Designing a minibinder against a MaoC family protein

The target is the MaoC family dehydratase N-terminal domain-containing protein from Candidatus Jordarchaeia archaeon: MSYSGKTFPEFKVGDKLVSPSITVTESHITLFAGLSGDFNPLHTNEEFAQKMPFKGRIAHGMLTVSMESGFIGMLLAGTAIAFLEAEYKFKAPVKINDTIHTELEVAETKPVQKYDGGIVKFNMQIKNQRGETVVEGYATVMVSNKRPS

The starting binder has 75 residues: MEVDPSVKIIRDEDGRVTMRATVRIRDARGDERVLERELRGDSDGSLSSFFAAFLAFSGRLQSEIDLAWEARASS

This is the structural model for those sequences.
Amino acid sequence: MSYSGKTFPEFKVGDKLVSPSITVTESHITLFAGLSGDFNPLHTNEEFAQKMPFKGRIAHGMLTVSMESGFIGMLLAGTAIAFLEAEYKFKAPVKINDTIHTELEVAETKPVQKYDGGIVKFNMQIKNQRGETVVEGYATVMVSNKRPS
Amino acid sequence: MEVDPSVKIIRDEDGRVTMRATVRIRDARGDERVLERELRGDSDGSLSSFFAAFLAFSGRLQSEIDLAWEARASS
């Protein structure tokens, strides 16, 4: 079985890609707290979080970024050579039971002969069910010209 | 007061990964203050050492983002 990730020549500037939507649950937040060690009561204590400005528990910002990373990772399954750079600007909180998705646009492509592939820059936004951007930024990945056999 | 948190992640040509959290704070006069914290992979390039530091740093980084959100909501 071979992976079916997109290859470098399959990307063109202006291409748009949209992830499936996913609801952010208490389980996601609890697992990320365990993984990261961040048990701040803003994420883990509803009574505490109800007294804070957002009136309820919020997801870790890095949890929402990790979901975007998963979309890119599967988009490039078997073809990602290297992650190169990313920047994430946190525009709004994500609450428990918010539903989010990732929108990507190919901003740049640059062939790199040394790696038999090229650099793809994705502009990205993570949006919630109300159409609000919760994260915006970009990611730059070295992508292979060929799928693994 | 405006407060803008961001994270940048860069892999250099030697394969080392640097994470930088930046919180930009701009007052009503337009004066800007920048708070930054950075975590770099160690010099041997060990993935396991970097991954452990990344997980620990992610927790601290999230606290900086949370503080920035609280400041924005209070202004």

The site has two parts. The binder's first strand pairs with a target strand running from Phe83 to Phe90. The binder's helix lies across the neighboring surface, which includes a polar patch at target Asp38, His43 and His60 and a hydrophobic patch around target Phe90 and Pro93.

All structures and outcomes described here are computed, not measured. Each step makes substitutions in the baseline, the best binder so far, and they are carried forward only if the variant ranks higher.

1. Lys8Arg/Gln62Ser ranks about level with the starting design. Arginine preserves the lysine's salt bridge to target Glu85, though not its hydrogen bond to Tyr138. Binder Gln62 reaches into the polar patch and hydrogen bonds to the backbone of target Gly61 and Met62, whereas the short serine only grazes target Asn40. The contacts do not explain why these losses are tolerated.

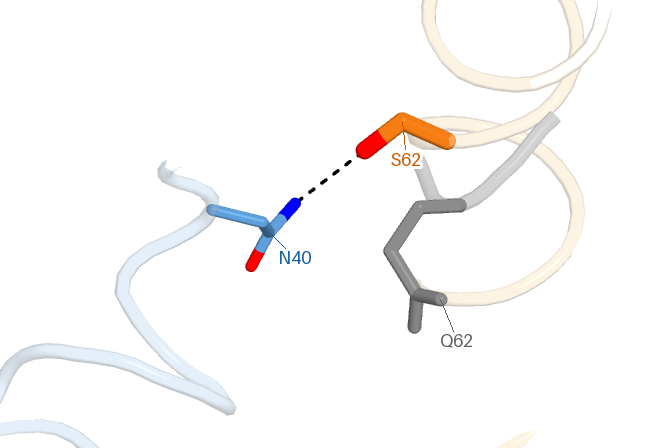
Gln62Ser near target Asn40, with the old binder laid onto the new pose, the old side chain in gray, the new one in orange and the target in blue. Throughout, dashed lines are the polar contacts of just the one model drawn; only those that persist from model to model count as bonds in the text.

2. Ile9Leu/Ala73Gln leaves the ranking essentially unchanged. Leucine, like isoleucine, rests against target Phe83 and pairs through its backbone with Ala86. Glutamine meets target Pro53 and Phe54 just as alanine does, so both replacements appear to fill the existing roles.

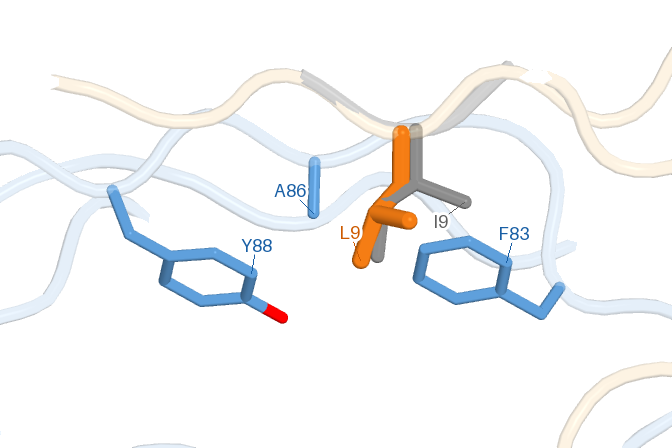
Ile9Leu with target Phe83, Ala86 and Tyr88.

3. Ala53Leu/Glu70Met ranks higher and becomes the baseline. Binder position 53 has no lasting contact with the target in either form. At position 70, a glutamate against target Met52 gives way to a methionine against target Leu42, plausibly a better match for these nonpolar neighbors. Binder Val7, Phe50 and Phe54 also gain contacts with target Met62, Phe83 and Val65, respectively. Either substitution, or both, could be responsible.

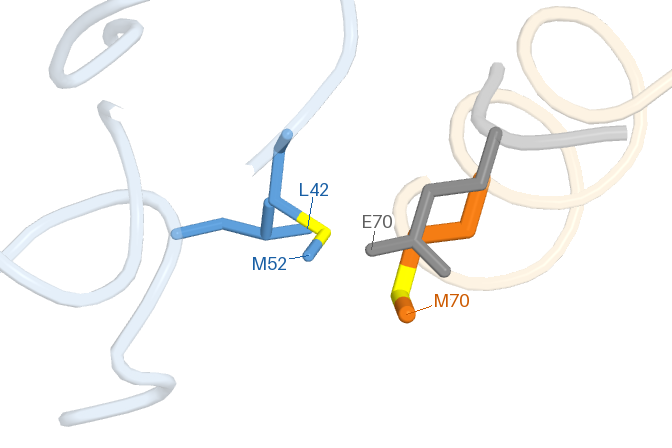
Glu70Met beside target Leu42 and Met52.

4. Ser58Phe/Trp69Ser is inferior by the score. The broad tryptophan ring covers target Phe54 and the stretch from Phe90 to Pro93, a surface that serine scarcely reaches. Phenylalanine at binder position 58 keeps the contact with target Met62 but loses Phe32. Uncovering the hydrophobic patch is a likely cost, although the added bulk at 58 may contribute.

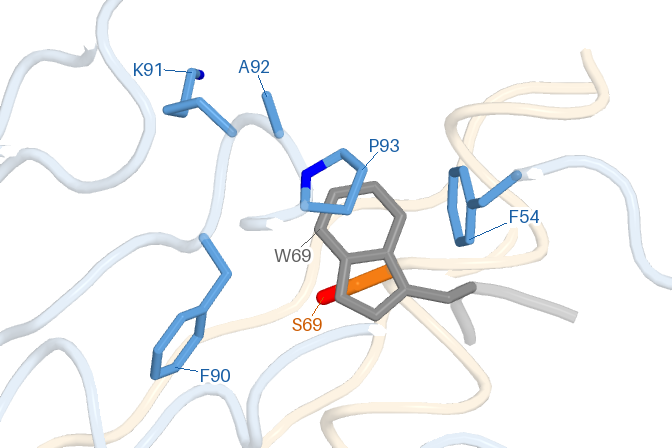
Trp69Ser with target Phe54 and Phe90 through Pro93.

5. With Pro5Gly/Arg11Lys, the design ranks lower. Both positions retain their backbone hydrogen bonds, to target Phe90 and Leu84 respectively, and lysine adds packing against Leu84. Glycine, however, gives up the proline's packing on target Phe90. That loss, along with greater flexibility at the start of the strand, may account for the decline.

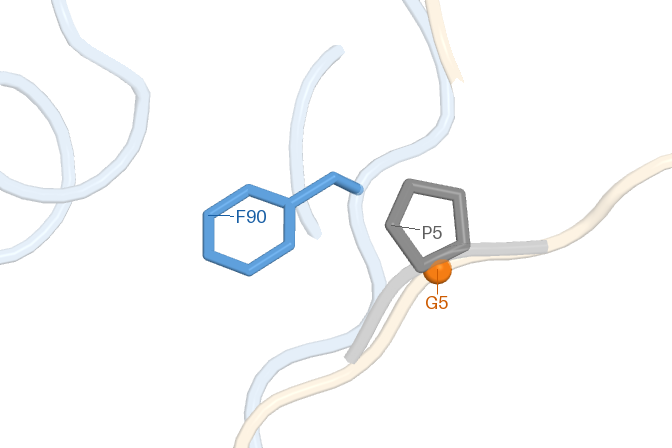
Pro5Gly next to target Phe90.

6. Ile9Asn/Leu55Ala ranks far lower. In the baseline, binder Ile9 lies against target Phe83 and Tyr88, while binder Leu55 only brushes target Phe32, Leu35 and Ser36. The variant cannot be placed reliably on the target, so its contacts are unknown. A polar amide would suit those aromatic neighbors poorly, but shortening Leu55 could also disturb the binder's own fold.

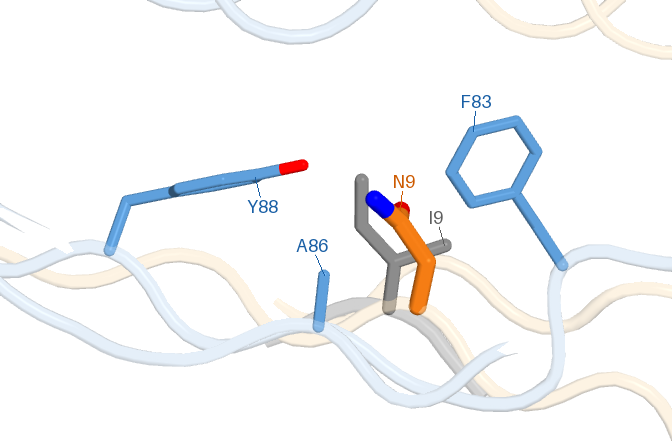
Ile9Asn with target Phe83, Ala86 and Tyr88.

7. Ile10Leu/Phe50Arg ranks below the baseline. Either side chain at binder position 10 touches target Glu85. Arginine at 50 fails to replace the phenylalanine's contact with target Phe83, and along the helix binder Phe54 and Ser58 lose target Val65 and Phe32. This pattern points to the lost aromatic ring as the likelier cause.

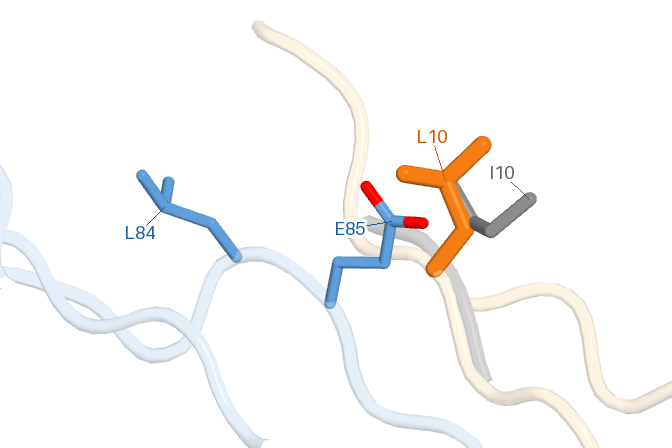
Ile10Leu beside target Leu84 and Glu85.

8. Gly59Lys/Trp69Met is neither superior nor inferior by the score. The new lysine reaches target Gly37, and methionine retains the tryptophan's contacts with target Phe54, Phe90, Ala92 and Pro93. Compared with the serine of step 4, this suggests that a long nonpolar side chain can serve here without being aromatic.

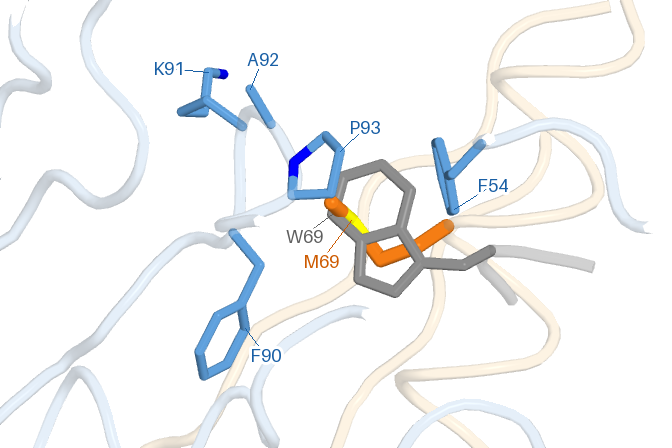
Trp69Met with target Phe54 and Phe90 through Pro93.

9. Ser6Gly/Leu55Arg lowers the ranking. Binder Ser6 rests on target Lys89, which glycine hardly meets, and arginine at 55 stays as peripheral as the leucine. Binder Phe50, Phe54 and Ser58 lose their contacts with target Phe83, Val65 and Phe32, as in step 7. A more flexible strand and a less well seated helix are both possible explanations.

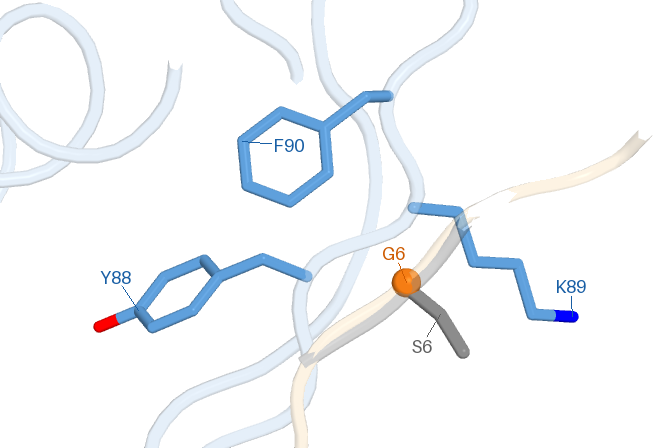
Ser6Gly alongside target Tyr88, Lys89 and Phe90.

10. By the score, Ser6Ile/Lys8Met is inferior. The strand pairing slips by one residue: binder Ile6 takes over the backbone hydrogen bond to target Phe90 from Pro5, and binder Met8 takes the one to target Tyr88 from Val7. Position 8 thus trades its salt bridge with target Glu85 for packing on target Met62, Tyr88 and Phe90. Because side chains alternate between the faces of a strand, placing hydrophobic residues on the polar face probably encourages this shift.

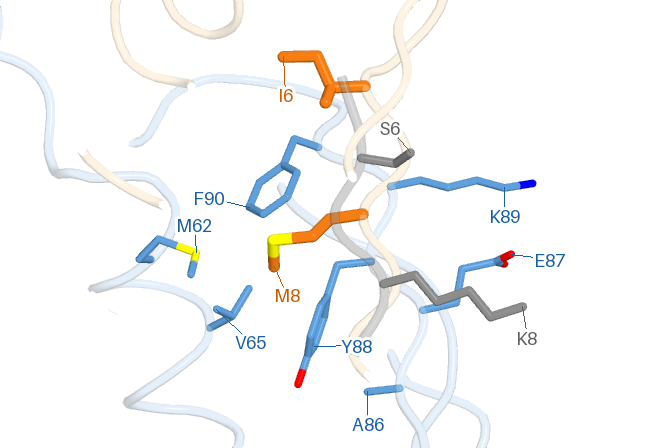
Ser6Ile and Lys8Met with target Met62, Val65 and Ala86 through Phe90.

11. Pro5Val/Ile9Val ranks lower. Valine reproduces the proline's contacts with target Phe90. At binder position 9, the smaller side chain still meets target Phe83 but no longer Tyr88, and binder Phe54 loses target Val65. Thinner packing may be the cost, or the loss of proline's rigidity.

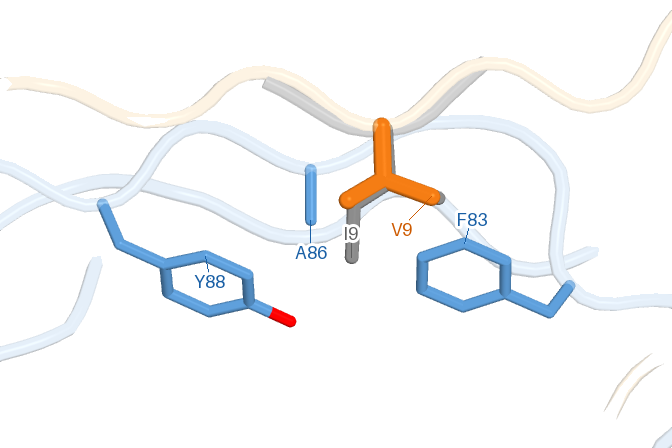
Ile9Val with target Phe83, Ala86 and Tyr88.

12. Arg11Val/Gln62Asp ranks far higher and becomes the baseline. Valine, which favors strands, keeps the backbone pairing with target Leu84 and adds packing on Phe83 and Leu84. Aspartate retains the hydrogen bonds to the backbone of target Gly61 and Met62 and adds one to His43. Those backbone groups begin a target helix, where a negative charge is generally welcome, which may offset repulsion from nearby target Asp38. Binder Lys8, Leu47 and Leu61 also gain contacts with target Tyr138, Ala82 and Met62, respectively. The credit cannot be divided between the substitutions.

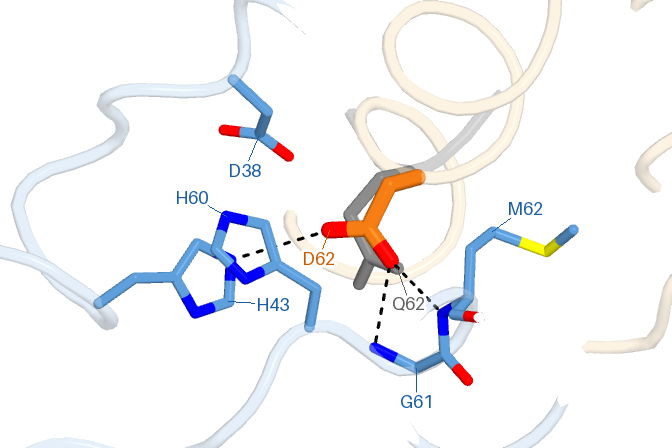
Gln62Asp among target Asp38, His43, His60, Gly61 and Met62.

13. Arg16Asn/Leu39Phe makes no appreciable difference to the ranking. These positions lie on the binder's second and third strands, and neither engages the target consistently before or after substitution, which fits the neutral result.

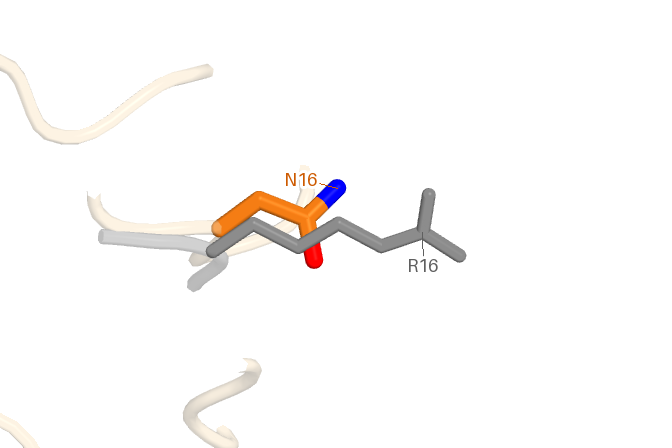
Arg16Asn, with no target residue close enough to be drawn.

14. Lys8Arg/Phe50Leu is far inferior by the score. Arginine keeps the salt bridge to target Glu85 but drops the hydrogen bond to Tyr138. Leucine still touches target Phe83, while binder Leu47 loses target Ala82. Since Lys8Arg is tolerated in step 1, suspicion falls on Phe50Leu, but the baseline differs, and these modest changes do not fully explain so large a fall.

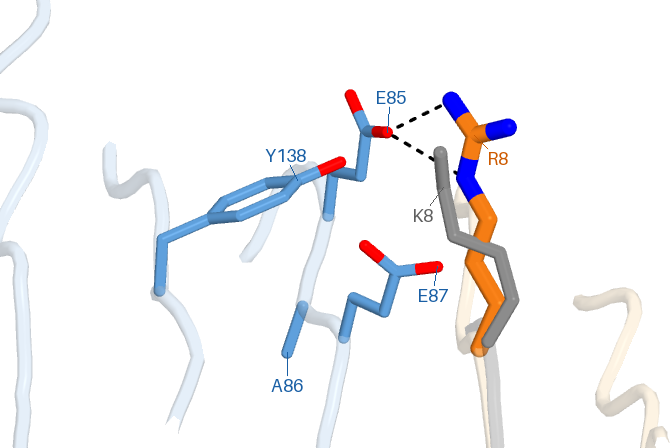
Lys8Arg with target Glu85, Ala86, Glu87 and Tyr138.

15. Ser6Val/Ser58Val ranks far below the baseline. Both valines keep the serines' contacts, adding target Glu87 at position 6 and target Ser36 at 58. Yet binder Leu47 loses target Ala80 and Ala82, and binder Leu61 loses target Met62. A larger residue at 58 may displace the helix, consistent with step 4, although a hydrophobic residue at 6 also accompanies the decline in step 10.

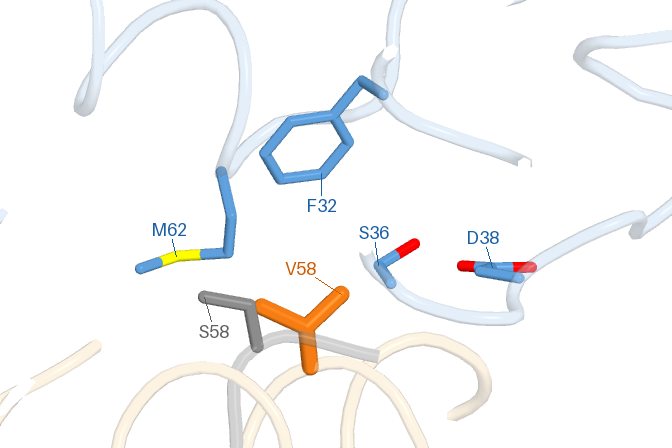
Ser58Val among target Phe32, Ser36, Asp38 and Met62.

16. With Pro5Ile/Val11Pro, the design ranks far lower. Isoleucine touches target Phe90 but loses the backbone hydrogen bond to it. Proline at 11 has no amide hydrogen to donate, and both the pairing with target Leu84 and the valine's packing disappear. The binder strand appears to loosen at both ends, and between them its Ser6 and Lys8 also lose contacts.

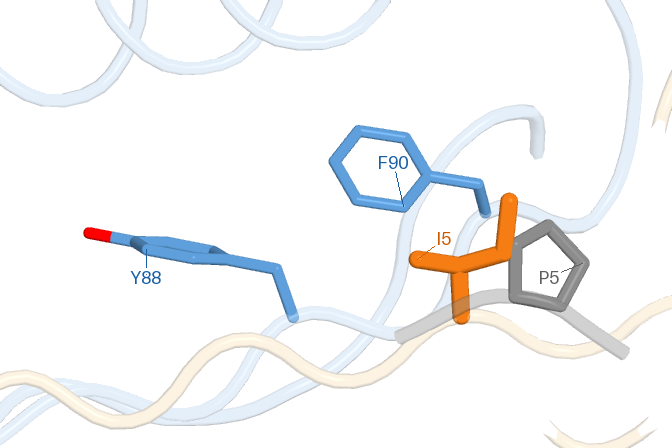
Pro5Ile near target Tyr88 and Phe90.

17. Lys8Arg/Asp62Lys proves far inferior by the score. Arginine retains only the salt bridge to target Glu85. Lysine at 62 merely skims target Asp38 and His43, forfeiting the aspartate's hydrogen bonds. A positive charge might seem a good partner for Asp38, but it cannot accept hydrogen bonds from backbone amides. Since serine is tolerated alongside Lys8Arg in step 1, albeit on an earlier baseline, lysine's charge or length may be a further liability.

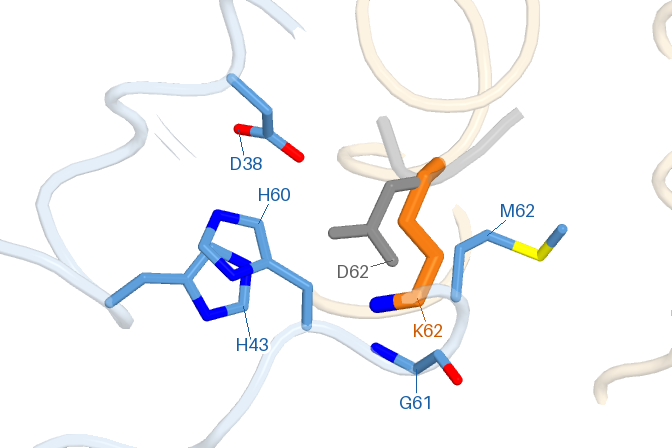
Asp62Lys with target Asp38, His43, His60, Gly61 and Met62.

The best design comes from step 12 and carries Arg11Val/Ala53Leu/Gln62Asp/Glu70Met. It ranks far higher than the start, and its interface is predicted with confidence. Its sequence is: MEVDPSVKIIVDEDGRVTMRATVRIRDARGDERVLERELRGDSDGSLSSFFALFLAFSGRLDSEIDLAWMARASS

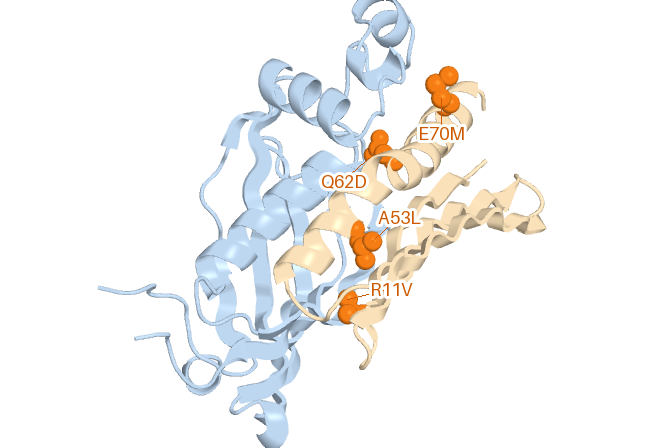
The final complex, with the target in pale blue, the binder in pale orange and the side chains that differ from the start as orange spheres.

Against this target, the predictions favor a binder strand paired in register, with positions 5, 7, 9 and 11 hydrogen bonded to target Phe90, Tyr88, Ala86 and Leu84. Proline suits 5, valine suits 7 and 11, and isoleucine or leucine suits 9. On the opposite face, the favored pattern keeps binder Ser6 and Lys8, the latter beside target Glu85.

Along the binder helix, the predictions favor Leu47 and Phe50 against target Phe83, binder Phe54 against target Val65, and a small serine at 58. Aspartate at 62 matches target His43 and the backbone of Gly61 and Met62. Large nonpolar side chains suit the helix's far end: tryptophan or methionine at 69, and methionine at 70.

The predictions disfavor glycine at binder positions 5 and 6, hydrophobic residues at 6 and 8, a smaller or polar residue at 9, and proline at 11. They also weigh against replacing Phe50, enlarging Ser58, placing lysine at 62 or cutting 69 down to serine. Because every step changes two residues, each of these preferences remains an inference from paired substitutions and modelled contacts.